# Side-chain swaps in a minibinder against an Alba-like domain protein

The target was the DNA/RNA-binding protein Alba-like domain-containing protein from Euplotidae.

Target sequence: MEGGEQHPSENLIRVSLKRNWTFYTFLAKKLLHDHEVVELHALDTAIANAVEAAECLIHNGYATLEKMHTDSVEMKRNHGGTIAKAKIFIHLKRTKDFQAIYDSYEKERNERLQSQGIEQEA

Starting minibinder: SLIERIAELFREIGRRVLGSKGEAEAELDKLLDETVEAAYKAKSGAETARGFYRLLFRFKKIAQKNGLELSSEDKWRLLRIIKRAVKQ

Computed backbone of the complex, before any changes:
Amino acid sequence: MEGGEQHPSENLIRVSLKRNWTFYTFLAKKLLHDHEVVELHALDTAIANAVEAAECLIHNGYATLEKMHTDSVEMKRNHGGTIAKAKIFIHLKRTKDFQAIYDSYEKERNERLQSQGIEQEA
Amino acid sequence: SLIERIAELFREIGRRVLGSKGEAEAELDKLLDETVEAAYKAKSGAETARGFYRLLFRFKKIAQKNGLELSSEDKWRLLRIIKRAVKQ
């Protein structure tokens, strides 16, 4: 039974500027498939990416905003002292309709991909 | 403009949340004017968004100092409109 316990980090996404927001939307959707709640964490300049991904998931019906908070996070330096950065914590809860929406999107995507080469002959 | 729409939302929420504390509302309004001025001089949408996100965190602090609270709904409204500035 201990081996079946989920750690919080398995449903935690650290959003950065290394990927665009669509990557984080995709990753969050995949984690929502397996977890009722997914957390997006973003520092400073990455906050907009996290908000964009969350808004996309909410607008398309995959999730609701369960809770959200903001805080300042102190980052340590080697010689002492700290710098403060803004951080956001977005908790997205899977909707009851998540699976139906997820399956419908995947069906339409697969059908579109199958038809692309044929439609070019028209 | 998007900058003006963001500023208007801050004023709307600020009046509702801080209106009972006139000095707190005035403090927010001054910071907002400074943020708007900086936004018009910003070289990128990301810089504009960063300025408004800093203002949001200061707004939260002003409210807390005065025994008032910025609701999750109001924070979410502000976060969403500010992120649109990144595309500018």

Every complex described here was modeled, and every binding outcome is a prediction from those models, not a measurement.

## R50I/K83H

The R50I/K83H variant came out far behind its parent, the starting binder, in the prediction. In the parent, R50 on helix 3 formed a salt bridge with target D44. K83 on helix 4 lay against target A48 and V51 and paired with the acidic E52 and E55. Isoleucine has no charge, and histidine is short and mostly neutral, so both swaps removed partners for target carboxylates. The variant could not be placed reliably, and either swap may have been responsible.

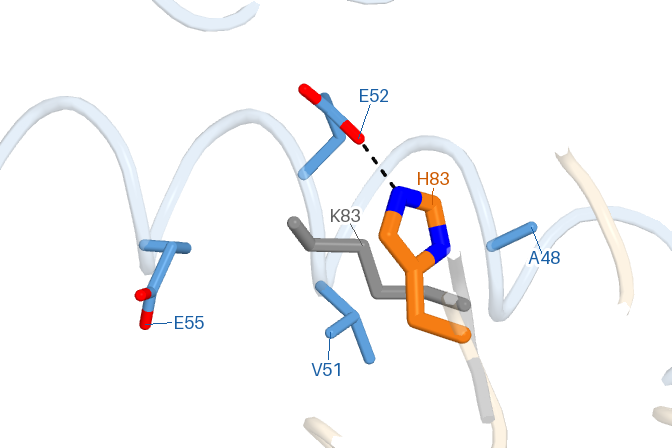
K83H beside target A48, V51, E52 and E55, with the old side chain in gray, the new one in orange and target residues in blue. The close-ups each come from a single predicted structure, whose polar contacts are dashed; the text counts only contacts that most of the models share.

## R80H

Swapping binder R80 for histidine made binding far less likely, by the model. This helix 4 arginine had rested against target E55 and formed a salt bridge with it. The variant had no dependable pose, but its single change suggested that the position needed arginine's reach, its charge or both.

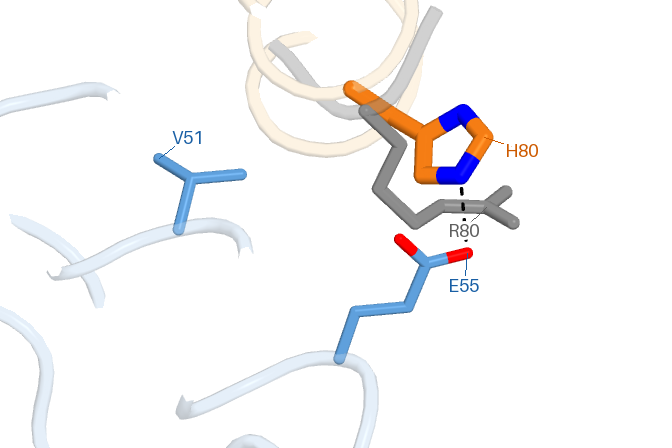
R80H with target V51 and E55.

## K60Y/K83N

With K60Y/K83N, the design fell far behind in the prediction, and the model found no convincing complex. Binder K60, on helix 3, had donated a hydrogen bond to the backbone of target T70, which a bulky tyrosine might not reproduce. Asparagine at binder position 83 could offer no positive charge to target E52 and E55. The two effects could not be separated.

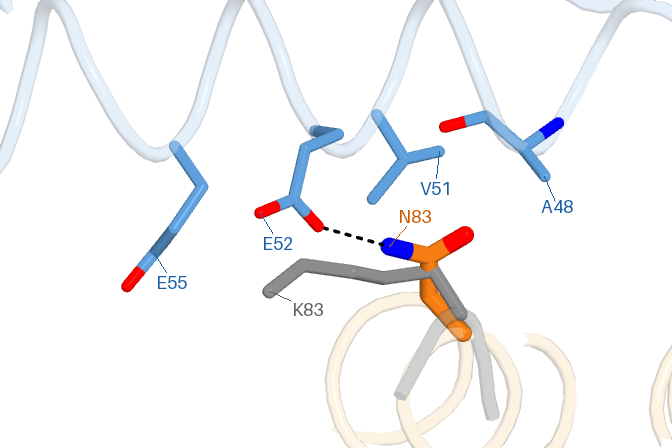
K83N near target A48, V51, E52 and E55.

## K75L

K75L was more likely to bind than the starting design, by the model, and became the parent. Both lysine and leucine at this helix 4 position touched target M68, a strand residue. Leucine probably suited the greasy methionine better because it brought no charge to the contact. Elsewhere, binder W76 also reached M68, while binder V86 lost its contact with target A48.

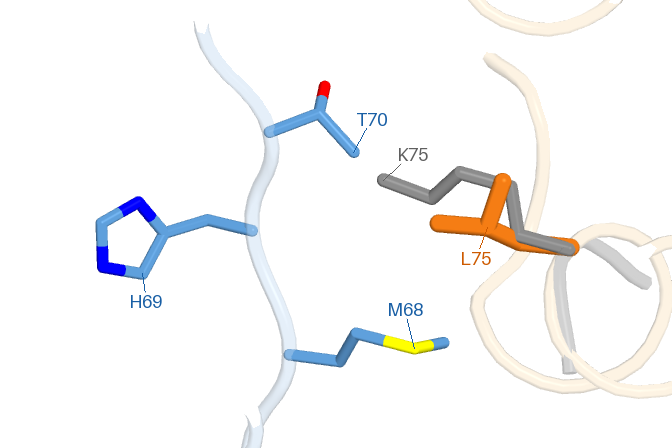
K75L alongside target M68, H69 and T70.

## K60M/R80W

The prediction put K60M/R80W far behind the new parent, with no trustworthy placement on the target. Binder K60 only grazed target T70 in this parent, whereas R80 still held its salt bridge to target E55. Tryptophan cannot form that ion pair, so R80W was the stronger suspect, in line with R80H, although K60M may have contributed.

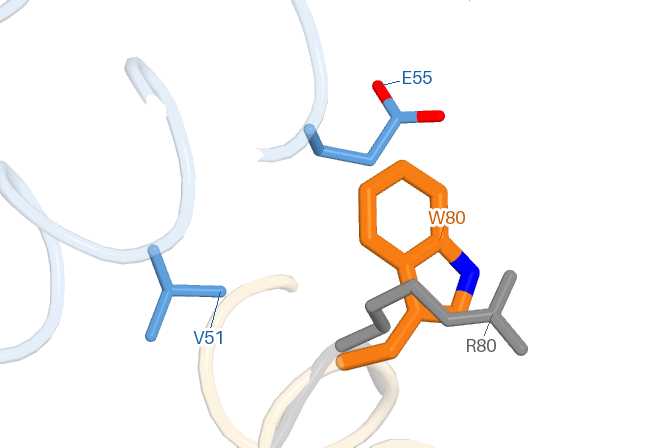
R80W with target V51 and E55.

## W76Y

Binding became far less likely, by the model, when W76Y was made in the K75L parent. The tryptophan on binder helix 4 had spanned V51, E55 and I58 of a target helix and L65 and M68 of the neighboring strand. A smaller, more polar tyrosine presumably covered too little of this largely hydrophobic patch to anchor this version of the binder, whose position became uncertain.

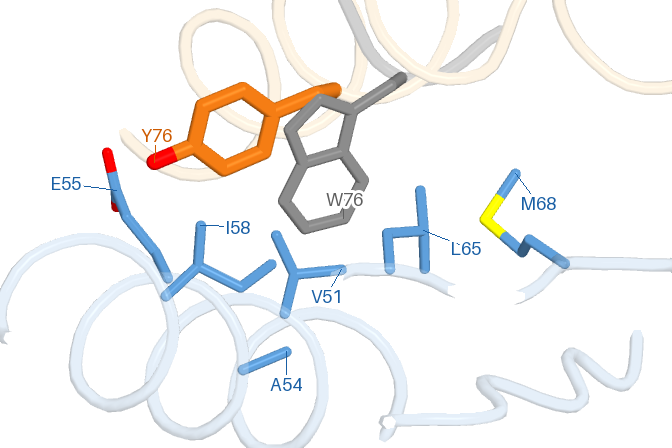
W76Y among target V51, A54, E55, I58, L65 and M68.

## R54M

R54M came out ahead in the prediction and joined K75L in the parent. Arginine at this helix 3 position had formed a salt bridge with target D44. Methionine gave that up and settled against target strand residues A84, K85 and A86. Binder F57 exchanged its contacts with target I47, A86 and K87 for contacts with target D71 and S72. A flexible nonpolar side chain apparently gained more on the strand than the ion pair had been worth.

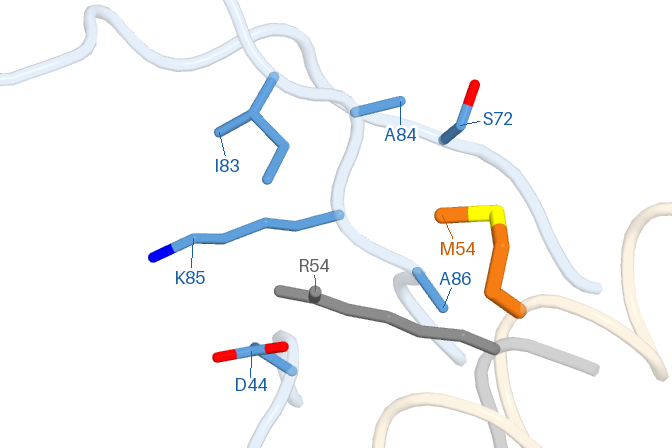
R54M with target D44, S72, I83, A84, K85 and A86.

## S72T

The binder swap S72T left the prediction essentially unchanged and was not kept. Serine on helix 4 had only brushed target L65, K67 and M68. Threonine, with its extra methyl group, made a firmer contact with L65, but this brought no evident benefit.

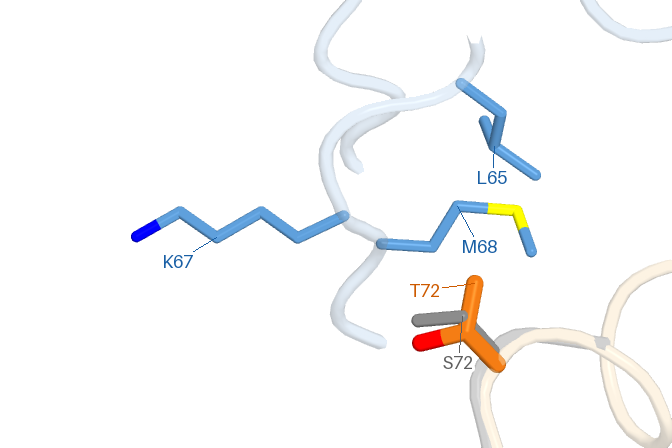
Binder S72T next to target L65, K67 and M68.

## M54E/L75R

M54E/L75R was far less likely to bind than its parent, by the model. Binder E54 lost methionine's contacts with target A84, K85 and A86 and scarcely reached T70, while binder R75 left target M68 and found no steady partner. The binder shifted, bringing its A46 against target T45 and pulling its F57 off target S72. Charges probably fitted poorly where nonpolar side chains had been, though neither swap was tested alone.

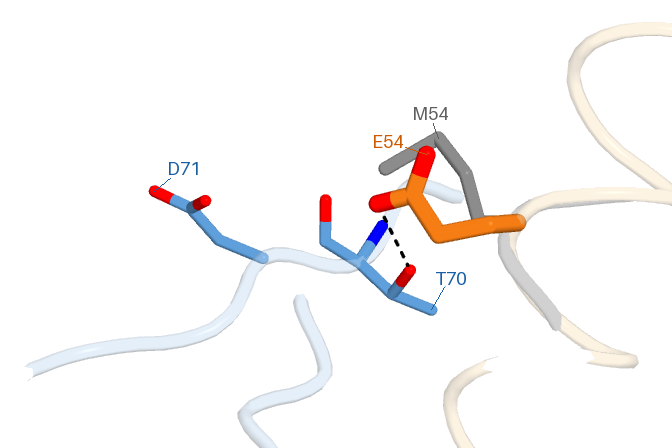
M54E near target T70 and D71, with the parent overlaid on the variant's pose.

## Y53F/F57Y

Together, Y53F and F57Y moved the design ahead in the prediction, and both entered the parent. The pair in effect moved a hydroxyl group along helix 3. Binder Y53 had touched target I47, and phenylalanine added A48, a plausible match for a nonpolar helical surface. Binder Y57 kept phenylalanine's contacts with target T70, D71 and S72, a polar stretch that may better accommodate a hydroxyl. This variant did not show which swap mattered more.

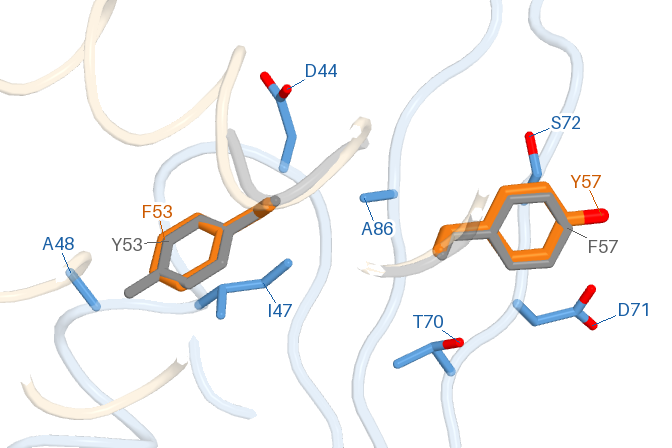
Y53F/F57Y with target D44, I47, A48, T70, D71, S72 and A86.

## F53M/R80E/V86S

The F53M/R80E/V86S variant trailed far behind in the prediction and yielded no reliable complex. It removed the binder's aromatic ring from target I47 and A48 and replaced the valine beside A48 with a polar serine. It also put a negative charge where R80 had paired with target E55. Repulsion there was a plausible cause, but the other swaps could have added to the loss.

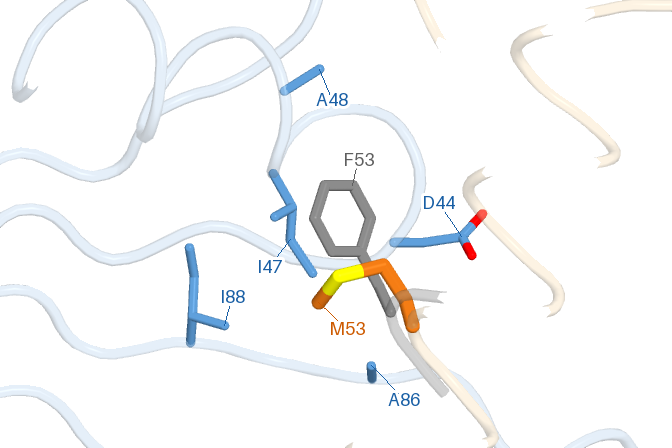
F53M with target D44, I47, A48, A86 and I88.

## M54K/W76R

By the model, M54K/W76R made binding far less likely. The binder adopted a different pose, in which its K54 only skimmed target T70 and no longer lay on A84, K85 and A86. Binder R76 touched target E55 and H59, abandoning the hydrophobic patch that tryptophan had covered. Putting charges at both of these nonpolar contacts probably removed much of what held the original arrangement.

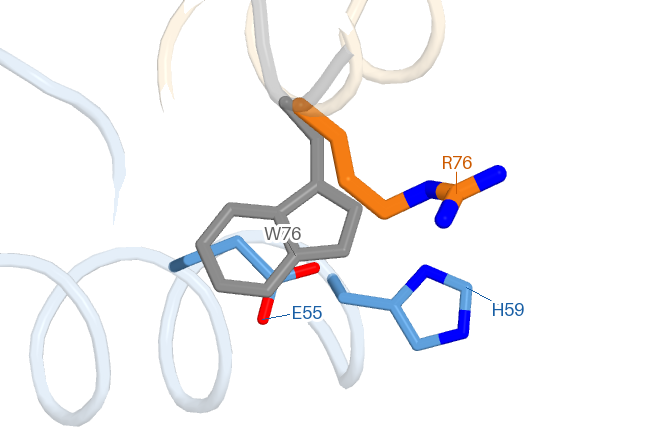
W76R beside target E55 and H59, with the parent overlaid on the variant's pose.

## W76Y

Made in the parent carrying Y53F/R54M/F57Y/K75L, W76Y came out about level in the prediction and was not adopted. Tyrosine retained target I58, L65 and M68 but lost V51, A54 and E55, while binder S72 gained contacts with target K67 and M68. The same swap had been very costly earlier. The intervening changes on helix 3 may have made the binder less dependent on its tryptophan.

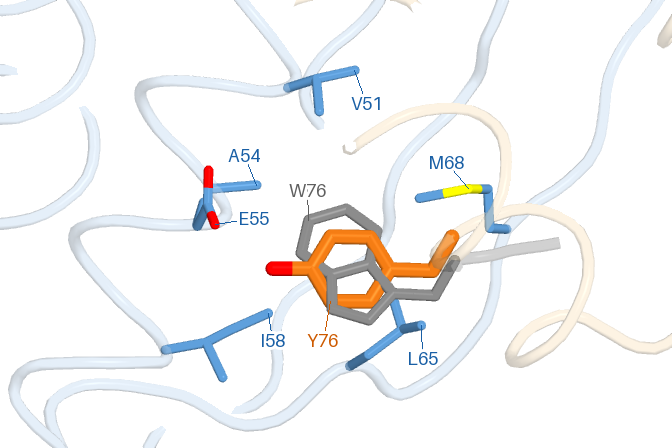
W76Y with target V51, A54, E55, I58, L65 and M68.

## Y57F/W76Y

Combining Y57F with W76Y left the design far behind the parent in the prediction, with no well-defined pose. Because W76Y alone had been tolerated, the difference lay in the hydroxyl of binder Y57, the residue facing target T70, D71 and S72. The contacts did not reveal that group's role. Still, both poor outcomes with Y76 had phenylalanine at position 57, suggesting that Y57 supported the interface when the anchor at 76 was smaller.

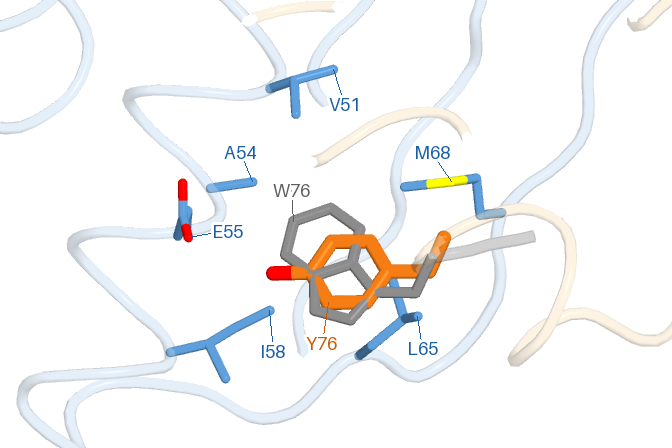
W76Y in the Y57F/W76Y variant, with target V51, A54, E55, I58, L65 and M68.

## L75A/L79D

L75A/L79D was far less likely to bind, by the model, which could not settle on a complex. Binder L75 made only a glancing contact with target M68 in this parent, but L79, also on helix 4, nestled among target V51, M68 and I88. Burying an aspartate there would cost its water contacts without offering a counter-charge. That made L79D the likelier cause, although it was not isolated.

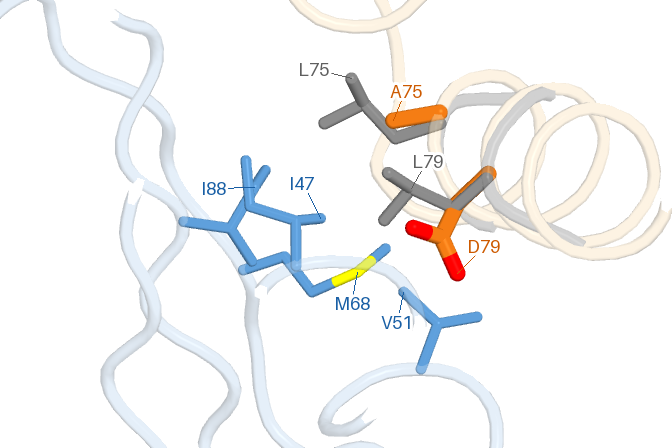
L75A/L79D near target I47, V51, M68 and I88, with the variant overlaid on the parent's pose.

## F53I/Y57K/K83R

The prediction placed F53I/Y57K/K83R far behind the parent and gave no credible binding arrangement. The swaps took away the helix 3 rings that had covered target I47 and A48 and the strand from T70 to S72. Arginine preserved the binder's charge near target E52 and E55, though with a bulkier tip. Losing the rings may have been decisive, so the result said little about K83R itself.

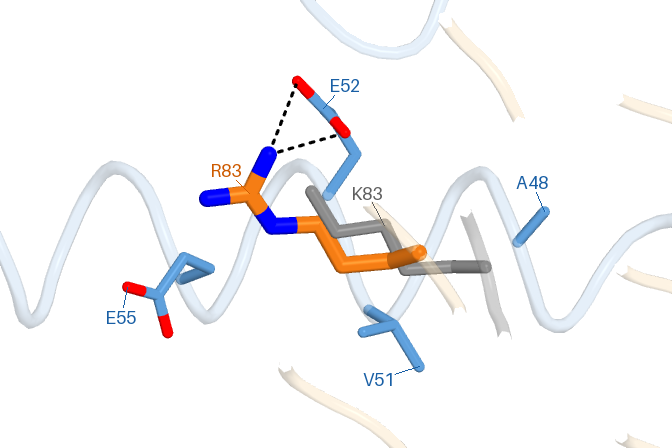
K83R near target A48, V51, E52 and E55.

## R50N/K60E/S72T

R50N/K60E/S72T came out ahead in the prediction and became the parent. Binder N50 replaced arginine's salt bridge to target D44 with hydrogen bonds to D44 and T45, including the T45 backbone. Where K60 had hardly reached target H69 and T70, E60 lay against H69 and hydrogen-bonded to both the side chain and backbone of T70. Binder T72 again met target L65, while binder F53 lost target A48. The new hydrogen bonds offered a plausible explanation, but the three swaps arrived together.

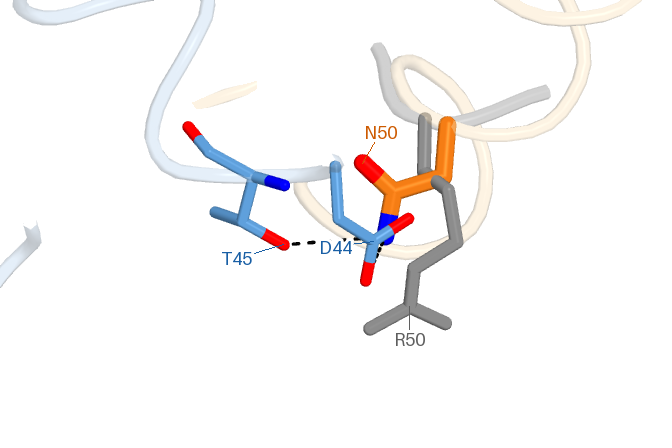
R50N beside target D44 and T45.

## N50R

Restoring arginine with N50R left the binder about as likely to bind, by the model, so the parent kept N50. The salt bridge to target D44 returned in place of asparagine's hydrogen bonds, and binder F53 regained target A48. Either polar solution therefore seemed adequate. Since S72T had also been neutral in an earlier parent, K60E was the most probable source of the preceding gain, though it was never tested alone.

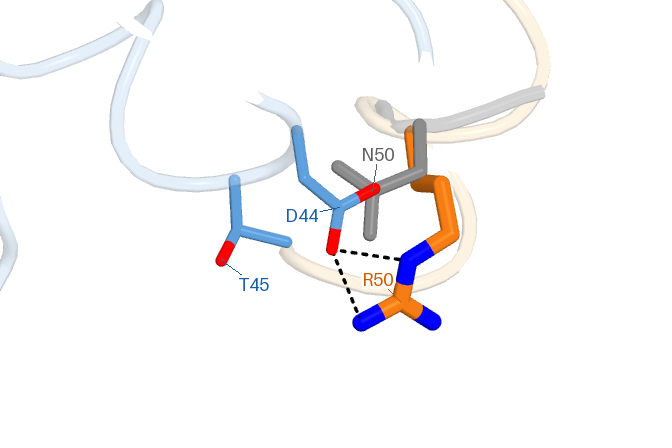
N50R beside target D44 and T45.

## L56E/T72N/R80K

The L56E/T72N/R80K variant fell behind in the prediction and was set aside. On helix 3, binder E56 made a hydrogen bond to target T70, which leucine had only grazed. However, binder N72 loosened the contact with target L65, and K80 touched target E55 without forming arginine's salt bridge. Binder N50 still touched target T45 but lost its hydrogen bonds there, and binder E60 left target H69. These losses apparently outweighed the new bond, with no single swap clearly responsible.

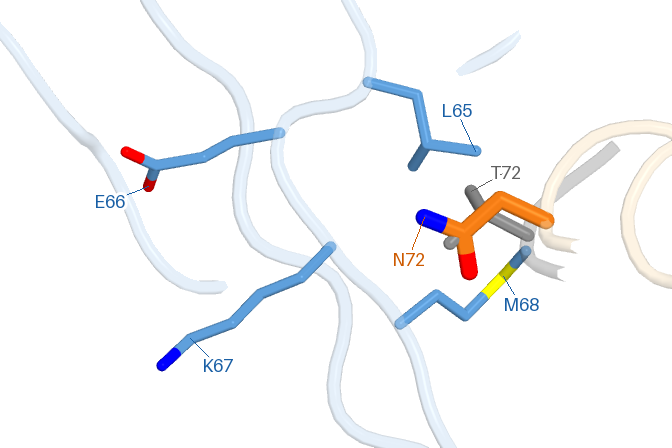
T72N next to target L65, E66, K67 and M68.

## The resulting design

The best design carried R50N/Y53F/R54M/F57Y/K60E/S72T/K75L. It came out far ahead of the starting binder in the prediction, and its interface was modeled with confidence.

Final minibinder: SLIERIAELFREIGRRVLGSKGEAEAELDKLLDETVEAAYKAKSGAETANGFFMLLYRFEKIAQKNGLELSTEDLWRLLRIIKRAVKQ

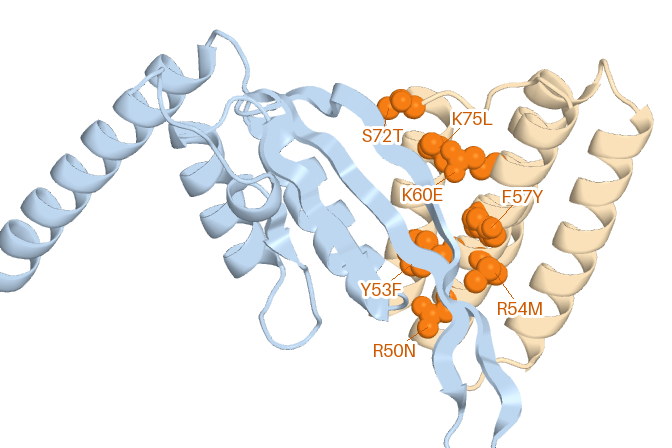
The whole final complex, with the target in pale blue, the binder in pale orange and side chains that differ from the start as orange spheres.

## What this target wants from a binder

On binder helix 4, the predictions favor a hydrophobic center with basic residues beside it. W76 and L79 together covered target V51, A54, I58, L65, M68 and I88, and leucine did better than lysine at position 75, next to M68. Tyrosine served at 76 only in a later parent containing Y57. Binder R80 and K83 paired with the target's acidic E55 and E52. Every variant that changed either fell behind, though only R80H did so as a single swap.

On helix 3, the predictions favor methionine at 54 against target A84 to A86, and aromatic rings at 53 and 57, with phenylalanine by target I47 and tyrosine along target T70 to S72. Polar groups suit the edges: asparagine or arginine at binder position 50 for target D44 and T45, and probably glutamate at 60 for target H69 and T70. Serine and threonine appeared equally acceptable at binder position 72.

The modeled outcomes argue against charges at binder positions 54, 75, 76 and 79, against removing the rings at 53 and 57, and against giving up R80 or K83, although much of that evidence came from combined swaps. They also suggest judging each salt bridge by its setting, since the one from binder R54 was better traded for nonpolar packing, while the one from R80 appeared well worth keeping.